# Fitting a nanobody to a ChaN domain protein

A binding site made largely of loops poses a mixed chemical problem. It presents nonpolar side chains, charged groups and exposed backbone close together, so a binder must cover the greasy patches while replacing the hydrogen bonds that polar groups would otherwise make with water. The target here is such a case: a haem-binding uptake Tiki superfamily ChaN domain-containing protein from Brevundimonas, possibly just one domain of it.

Target sequence: MFGSLLALALAQTVCAAPPGVSDLLDRNPRIVVVGETHGTAETPAAFARIVCEAAARGPVTVALELPQPMQPQLDAFLAADSETEARAALDGTWFMNPRIDDGRTSRAMLDMMQVVRRLRVERRDVAIVAFQPGSQRPREFPQSYYELDMGYLLSRAAIDRPQARVFALVGNIHAGKKENANFPGLGLPAAAHLPADETVTLYVAQQGGDAWNCTSDCGVHPVPARYDAEARGLVLGGYGDGAYDGVLALGPSTASPPVTRQATD

Starting nanobody: QVQLVESGGGLVQPGGSLRLSCAASRSISSISVVGWYRQAPGKERESVASHMEGTPAYYADSVKGRFTISRDNAKNTVYLQMNSLKPEDTAVYYCTTGNMNLLELSWGQGTQVTVSS

Folding the sequences together gives this model.
Amino acid sequence: MFGSLLALALAQTVCAAPPGVSDLLDRNPRIVVVGETHGTAETPAAFARIVCEAAARGPVTVALELPQPMQPQLDAFLAADSETEARAALDGTWFMNPRIDDGRTSRAMLDMMQVVRRLRVERRDVAIVAFQPGSQRPREFPQSYYELDMGYLLSRAAIDRPQARVFALVGNIHAGKKENANFPGLGLPAAAHLPADETVTLYVAQQGGDAWNCTSDCGVHPVPARYDAEARGLVLGGYGDGAYDGVLALGPSTASPPVTRQATD
Amino acid sequence: QVQLVESGGGLVQPGGSLRLSCAASRSISSISVVGWYRQAPGKERESVASHMEGTPAYYADSVKGRFTISRDNAKNTVYLQMNSLKPEDTAVYYCTTGNMNLLELSWGQGTQVTVSS
């Protein structure tokens, strides 16, 4: 009668990172920055699986594009023993504000965070840090200074737990290593302030489908098909005129609305 | 797709001023990057000015101190005040709004500015 051992084995978090990710993890980069189009279901899910495989290899710090003042609630979320208790730790935070609907507070983001929490429950060495600079800034704060502060906070995440590898999920504009000609005045993106020889930046390919964002209004909007729609997995090598170190192809995307809304709203 | 319609171009003498306007068909959110580009005949399109709310505006070196970008979100309108105009400023001027999440811009049809004595 050993059904209990089989049930425990079946309850373990299943890791299945996209093809090509294991080769990246074998190189053991200190910092991996995943640049997303906000508001999709596929990217947070794939990110969770990448973190899951990384955590099997050693300590991991998950860095999320969430405001620094949320850090105590993220710590409480990670420390919770149940999904319900963890979810309650976010009550009243920026994450649960229905006015925040730029794709960073999605159901898929919450699900990814729950995967990280389950890894901690399974005794993997994981942490979550918020690296979006706080809301306390002067009027007309330069975007280039915001990018520098974000890069500093990512560097702090690596320094604070030097045995851990940092996996960051952030808007694709911040993950680039070069200025973007379409957005002059941005300056160097956050990831460009990190040590280049210790940092791998990934562009999540735009392969069509949908995302939740505020292009003209807030809701479901199409994602351009700028990359081979049949491509899947991670391909290392310069992308965007060397702005990124690789491309992560997850297929056409599905919109993931904020946790405070339904998918069809 | 937001539609952008520029106005306010025309012929002006060197040293003169013009104010370009750009009406957007939909709300311009506070996180949108608005901008102006220009293209002279036979030249590549170049950035002139851009702005994201809460940050200082960006200006190309060739126009800094002479041009001012602004926006009125309540009217869904972007402006470019152009002072001390030079013949080198002659171009078609395009209004833009950008979605940083998609790394792309929406473009207007353009308005001609001609600086000639």
């Amino acid at each position: 009668m050993f059904g209990s051992l089989l049930a425990l084995a079946l309850a373990q978090t299943v890791c299945a990172a996209p093809p090509g990710v294991s080769d990246l993890l074998d190189r053991n980069p200190r910092i991996v920055v995943v640049g997303e189009t906000h508001g999709t279901a596929e990217t947070p899910a794939a990110f969770a699986r990448i973190v899951c495989e990384a955590a099997a290899r050693g300590p991991v710090t998950v860095a999320l594009e969430l405001p620094q003042p949320m850090q105590p609630q993220l710590d409480a979320f990670l420390a919770a023993d149940s999904e319900t208790e963890a979810r309650a730790a976010l009550d009243g935070t920026w994450f649960m504000n229905p006015r925040i609907d730029d794709g960073r507070t999605s159901r898929a983001m919450l699900d990814m965070m729950q995967v990280v929490r389950r890894l901690r429950v399974e005794r993997r060495d994981v942490a979550i840090v918020a690296f979006q600079p706080g809301s306390q800034r002067p009027r007309e704060f330069p975007q280039s200074y915001y990018e520098l502060d974000m890069g500093y906070l990512l560097s702090r995440a690596a320094i604070d737990r030097p045995q851990a590898r940092v996996f960051a999920l952030v808007g694709n504009i911040h993950a680039g290593k070069k200025e973007n000609a379409n957005f002059p005045g941005l300056g160097l993106p956050a990831a460009a302030h990190l040590p280049a020889d210790e940092t791998v930046t990934l562009y999540v390919a735009q392969q069509g489908g949908d995302a939740w964002n505020c292009t003209s209004d807030c809701g479901v909007h199409p994602v351009p098909a700028r990359y081979d729609a049949e491509a899947r997995g991670l391909v290392l090598g310069g992308y965007g005129d060397g702005a990124y170190d690789g491309v992560l192809a997850l297929g056409p995307s599905t919109a993931s609305p904020p946790v405070t809304r339904q998918a069809t709203d | 797709q937001v539609q952008l319609v520029e106005s306010g171009g025309g012929l002006v003498q060197p040293g003169g001023s013009l104010r370009l306007s750009c009406a957007a068909s939909r709300s311009i959110s506070s996180i949108s990057v608005v901008g102006w580009y220009r293209q002279a005949p036979g030249k590549e399109r170049e950035s002139v000015a851009s702005h994201m709310e809460g940050t200082p505006a960006y200006y190309a070196d060739s126009v800094k101190g002479r041009f001012t970008i602004s926006r009125d979100n309540a009217k869904n309108t972007v402006y470019l005040q152009m002072n001390s105009l030079k013949p080198e400023d002659t171009a078609v001027y395009y209004c833009t709004t950008g979605n940083m999440n998609l790394l792309e811009l929406s473009w207007g049809q353009g308005t001609q500015v001609t600086v000639s004595s």

Every structure and binding effect described here comes from computer prediction, and none has been measured. Numbering runs sequentially along each chain, without an antibody numbering scheme. A script chooses the substitutions, always in the nanobody, and each mutant is compared with the parent sequence, meaning the best design so far.

At the start, CDR1 reaches target S216, CDR2 lies along the target loops around F141 and P184, and CDR3 spreads across target H38, I173, F183 and R226.

## R26N + N101M + L105V

This mutant's predicted grip on the target is looser than before. In the parent sequence, R26 in CDR1 hydrogen-bonds to target S216. In CDR3, N101 sits against target T37 and H38 and hydrogen-bonds to the H38 backbone, while L105 rests on target N182.

Asparagine has less reach than arginine, methionine lacks the amide's hydrogen-bonding groups, and valine is shorter than leucine. The mutant cannot be placed reliably on the target, so its contacts are unknown and no single substitution can be blamed. The parent sequence stays.

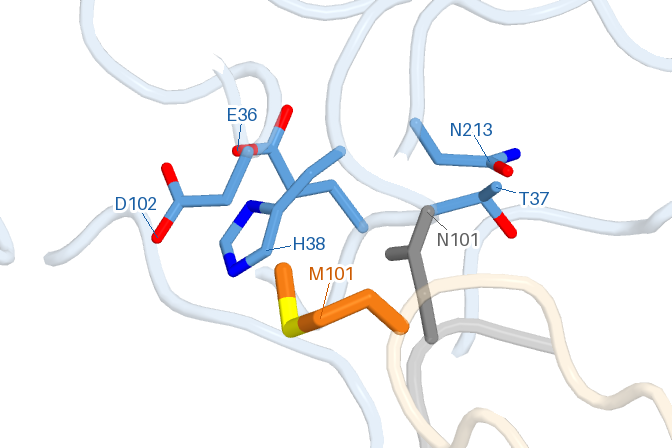
N101M, laid onto the parent's pose near target E36, T37 and H38, with the old side chain gray, the new one orange and target residues blue. These views use one predicted model apiece and draw its polar contacts as dashes; the discussion ignores those that don't recur across predictions.

## S29V + L105F

The predicted affinity class for S29V + L105F is compromised. S29 in CDR1 only grazes target C214, and L105 lies against target N182. Valine removes a hydroxyl, while phenylalanine adds a rigid ring that may need more room than leucine. With no dependable model of the complex, crowding remains a guess, and neither substitution is kept.

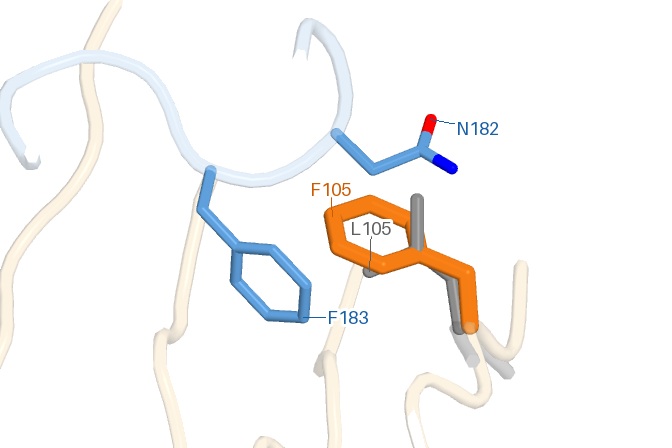
L105F beside target N182 and F183.

## S50D + E104I

The S50D + E104I change is predicted to hurt binding. S50 in CDR2 donates a hydrogen bond to the backbone of target P184, and E104 in CDR3 forms a salt bridge with target R226. Charged aspartate cannot donate that bond, and isoleucine cannot pair with arginine. Either loss could explain the result, though the mutant's placement is too uncertain to check. The pair is dropped.

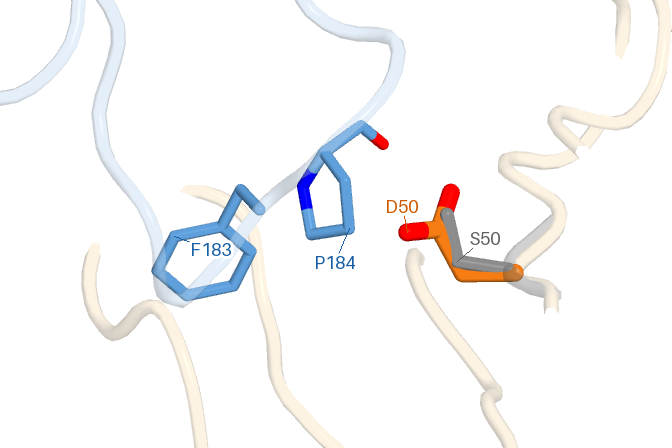
S50D, superimposed on the parent's pose beside target F183 and P184.

## T55S

The T55S variant's modelled grip is tighter than before. T55 in CDR2 only brushes target E140, F141 and Q143, whereas S55 hydrogen-bonds to the F141 backbone. Nanobody S50 also gains close contact with target P184.

Serine keeps threonine's hydroxyl but sheds its methyl group, which plausibly frees the hydroxyl to find a backbone partner. This mutant becomes the parent sequence.

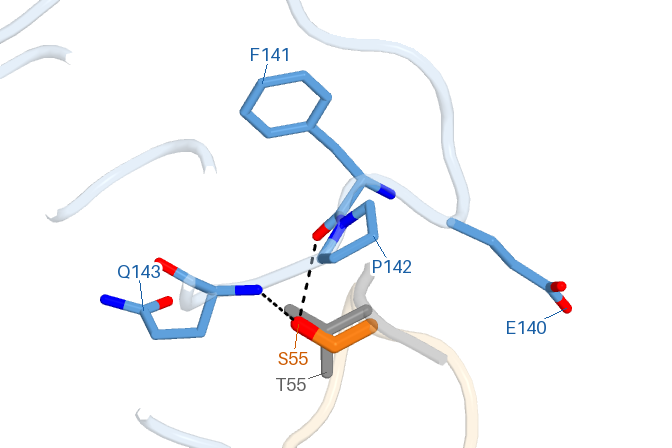
T55S alongside target E140, F141, P142 and Q143.

## M100H + L103R

The computed affinity class for M100H + L103R is severely compromised. Both positions are in CDR3, where M100 lies against target I173 and F183, and L103 against target N172 and I173. Together they cover a largely nonpolar patch. Polar histidine and charged arginine are costly to bury there, a likely reason for the decline, although no trustworthy bound structure emerges. Both are discarded.

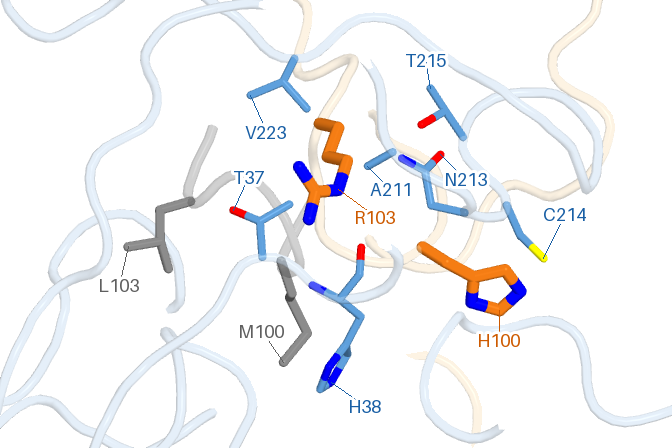
M100H and L103R, overlaid on the parent's pose, with target T37, H38, C214, T215 and V223.

## L103P + E104D

The L103P + E104D change is expected to hurt binding badly. Proline removes the leucine that contacts target N172 and I173, and it constrains the CDR3 backbone. Aspartate keeps the charge that E104 offers target R226, but on a shorter arm. The binding mode becomes uncertain, leaving lost packing, a distorted loop and insufficient reach all possible. The parent sequence is unchanged.

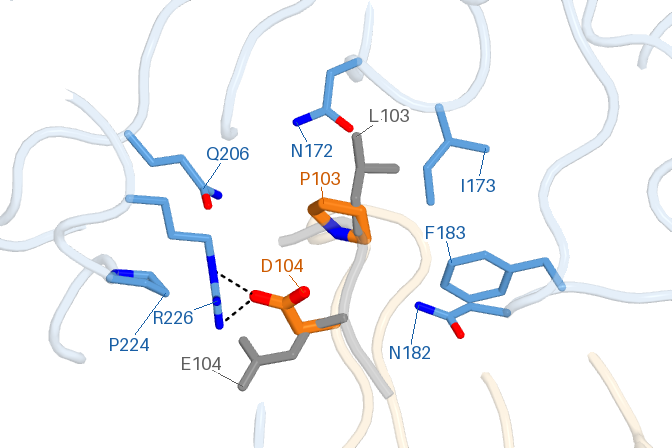
L103P and E104D among target N172, I173, P224 and R226.

## G54P + E104W

This mutant's predicted grip is far looser than before. G54 in CDR2 makes a backbone-to-backbone hydrogen bond with target F141. Proline has no amide hydrogen and cannot adopt many of glycine's conformations, so it could disrupt that pairing. Tryptophan, meanwhile, replaces the charge facing target R226 with a bulky ring. No convincing complex is found, the effects cannot be separated, and neither substitution goes forward.

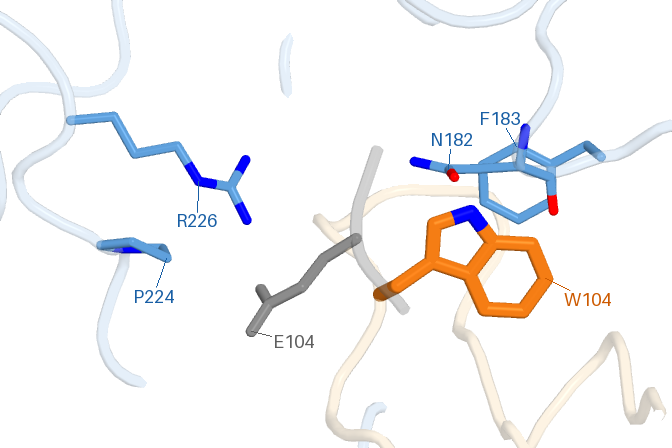
E104W, placed on the parent's pose near target N182, P224 and R226.

## P56A + N101D

The predicted affinity class for P56A + N101D is improved. P56 in CDR2 rests against target E140 and P142. A56 keeps the E140 contact and adds a backbone-to-backbone hydrogen bond with target F141, while nanobody S55 loses its own bond to that residue. Replacing proline restores an amide hydrogen, which may help the two backbones pair.

In CDR3, the new D101 still touches target H38, and its backbone still bonds to target N172. It loses asparagine's contact with target T37 and the bond to the H38 backbone. Those contacts suggest no obvious benefit from aspartate, but neither substitution is tested alone. Both enter the parent sequence.

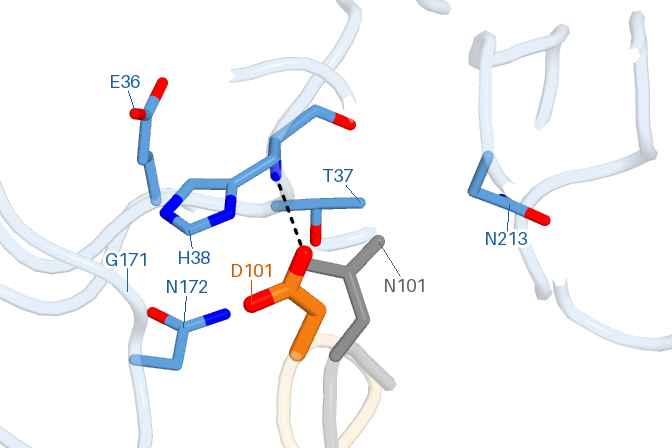
N101D surrounded by target E36, T37, H38 and N172.

## E104V

The E104V change is predicted to hurt binding severely. E104 lies along target R226 and forms a salt bridge with it, and short, uncharged valine cannot reproduce that interaction. The mutant has no reliable placement and is rejected.

Here position 104 is changed alone. Together with the mutants containing isoleucine, aspartate and tryptophan, the result suggests that both glutamate's charge and its length suit this spot.

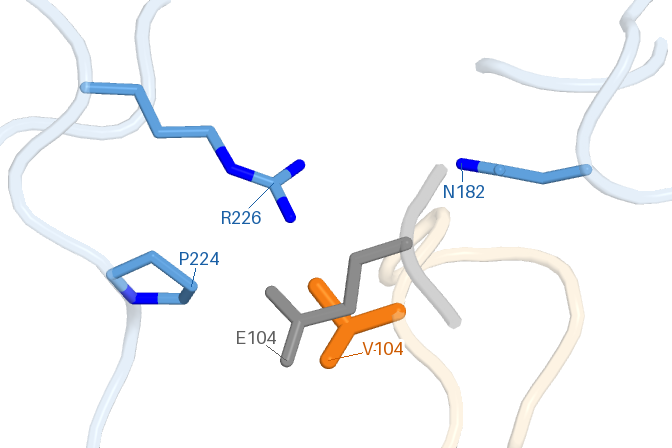
E104V near target N182, P224 and R226.

## G98F

The G98F variant's computed grip is much looser than before. G98 in CDR3 has no consistent contact with the target, so lost contacts do not explain this. Glycine may permit a backbone shape the loop needs, or there may be no space for a ring. The bound arrangement is unresolved, and glycine stays.

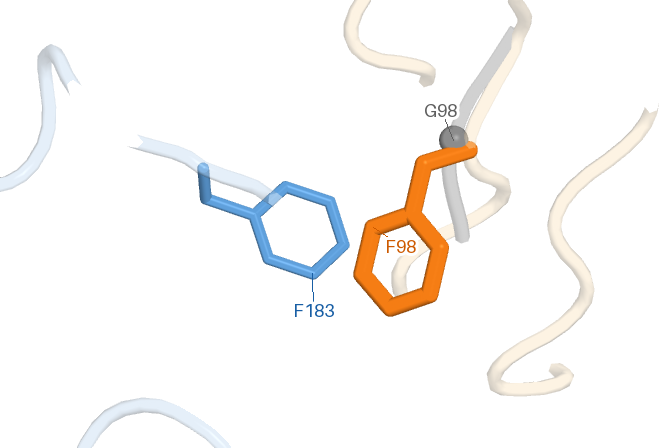
G98F, mapped onto the parent's pose beside target F183.

## M52F + L105V

The modelled affinity class for M52F + L105V is improved. M52 in CDR2 contacts target Q143, while F52 keeps that contact and also covers target F183, G185 and L186. The broad ring appears to suit this nonpolar surface. V105 touches target N182 and F183, just as L105 does in the parent sequence.

Elsewhere, framework Y37 gains contact with target P184, nanobody S50 bonds to the P184 backbone, and the A56 backbone pairs with that of target R139. The contacts point toward F52, although its contribution is not isolated. Both substitutions are carried forward, so L105V, also present in the first mutant, is tolerable in this setting.

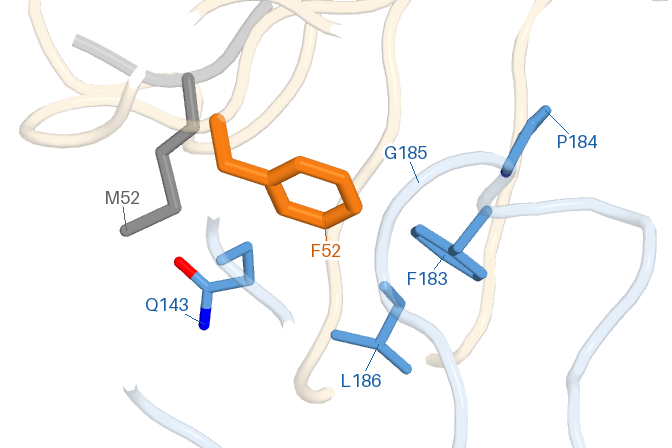
M52F against target Q143, F183, P184, G185 and L186.

## I31L + S55T + L103R

This triple change is expected to hurt binding greatly. I31 in CDR1 only skims target T215. S55 now lies against target P142 and Q143 and hydrogen-bonds to Q143, and threonine restores the methyl group removed earlier. L103 nestles among target N172, I173, Y203 and Y244.

No credible complex is obtained. Both mutants containing L103R fare very poorly, consistent with a charge being unwelcome in that pocket, though each carries other substitutions. The parent sequence stands.

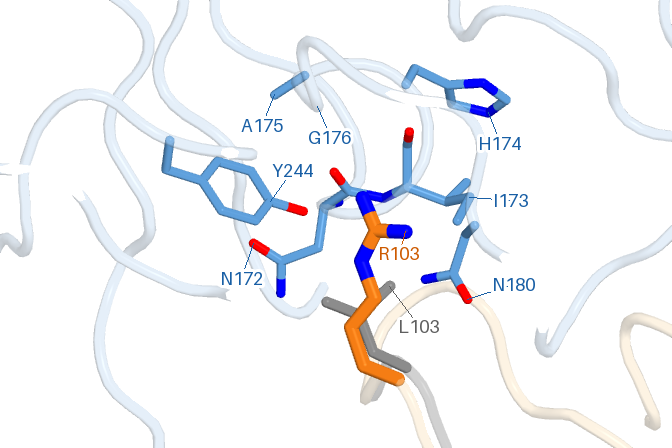
L103R, set onto the parent's pose among target N172, I173, H174 and Y244.

## S30G + E53R + N99S

This mutant's predicted grip is tighter than before. E53 in CDR2 has only marginal contact with the positively charged target R139, whereas R53 forms a salt bridge with target D101. In CDR1, G30 gives up serine's hydrogen bond to the target C214 backbone and merely grazes target D101 and C214. In CDR3, S99 remains peripheral, brushing target F183 but no longer T215.

The nanobody's own D101 gains a backbone hydrogen bond to target T37 and loses a bond to target H38, while nanobody L102 shifts from target P224 to V223. The new charge pair is a plausible source of the gain, but the substitutions are tested only together, and all join the parent sequence.

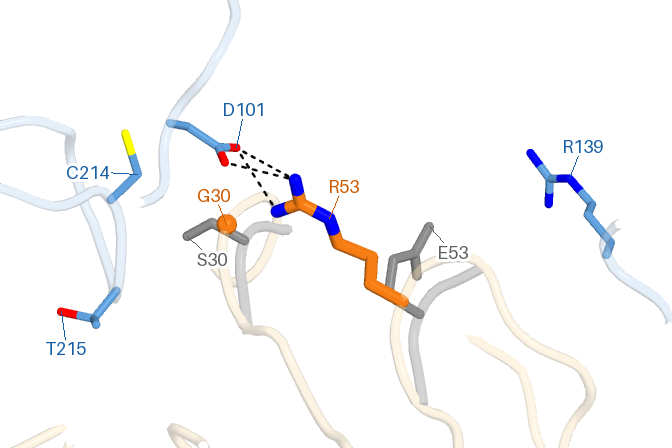
S30G and E53R with target D101, R139, C214 and T215.

## L103F

The computed affinity class for L103F is compromised. F103 keeps leucine's contacts with target N172, I173 and Y203 and adds a backbone hydrogen bond to target R226. Nanobody S55, L102 and E104 also gain contacts with target P142, T215 and P224, respectively.

However, the salt bridge between nanobody R53 and target D101 disappears, as do backbone hydrogen bonds from nanobody M100 to target I173 and from nanobody D101 to target T37. The larger ring probably shifts the nanobody enough to cost more than it gains. Leucine stays.

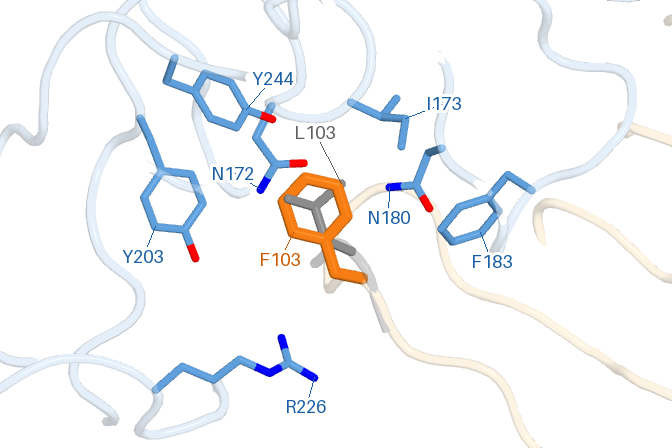
L103F among target N172, I173, Y203, R226 and Y244.

## The best design

The best design carries S30G + M52F + E53R + T55S + P56A + N99S + N101D + L105V. It is predicted to bind far better than the starting nanobody, and its interface is modelled with confidence.

Final nanobody: QVQLVESGGGLVQPGGSLRLSCAASRSISGISVVGWYRQAPGKERESVASHFRGSAAYYADSVKGRFTISRDNAKNTVYLQMNSLKPEDTAVYYCTTGSMDLLEVSWGQGTQVTVSS

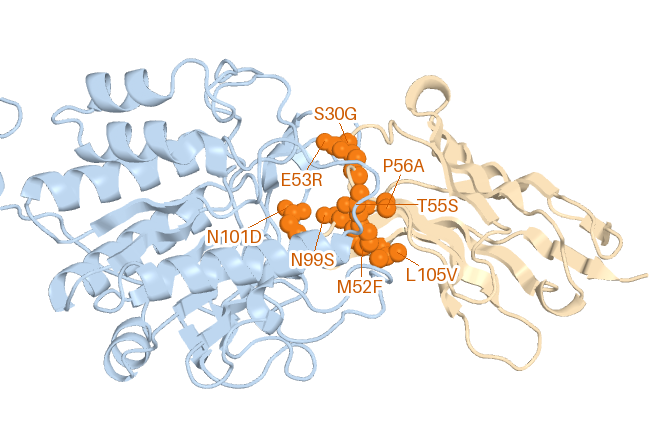
The whole final complex, with the target pale blue, the nanobody pale orange and side chains that differ from the start as orange spheres.

## What this target wants from a binder

The predictions favor nonpolar cover for target I173, F183 and L186, supplied by an aromatic ring at nanobody position 52, methionine at 100 and medium-sized aliphatic residues at 33, 103 and 105. Nanobody Y37, S50 and Y58 surround the target loop bearing P184, with the first two hydrogen-bonding to its backbone.

They also favor small residues at nanobody positions 55 and 56, where CDR2 bonds to target Q143 and the backbone of R139 and F141, and arginine at 53, facing target D101. The CDR3 backbone from 100 to 102 supplies further hydrogen bonds. Glycine at 98 and glutamate at 104 are best retained, although the salt bridge to target R226 is not among the final model's contacts.

The clearest things to avoid, as predicted, are a ring at nanobody position 98 or 103 and valine at 104. Evidence from combined substitutions also argues, less firmly, against charge at 50 or 103, histidine at 100, and proline at 54 or 103.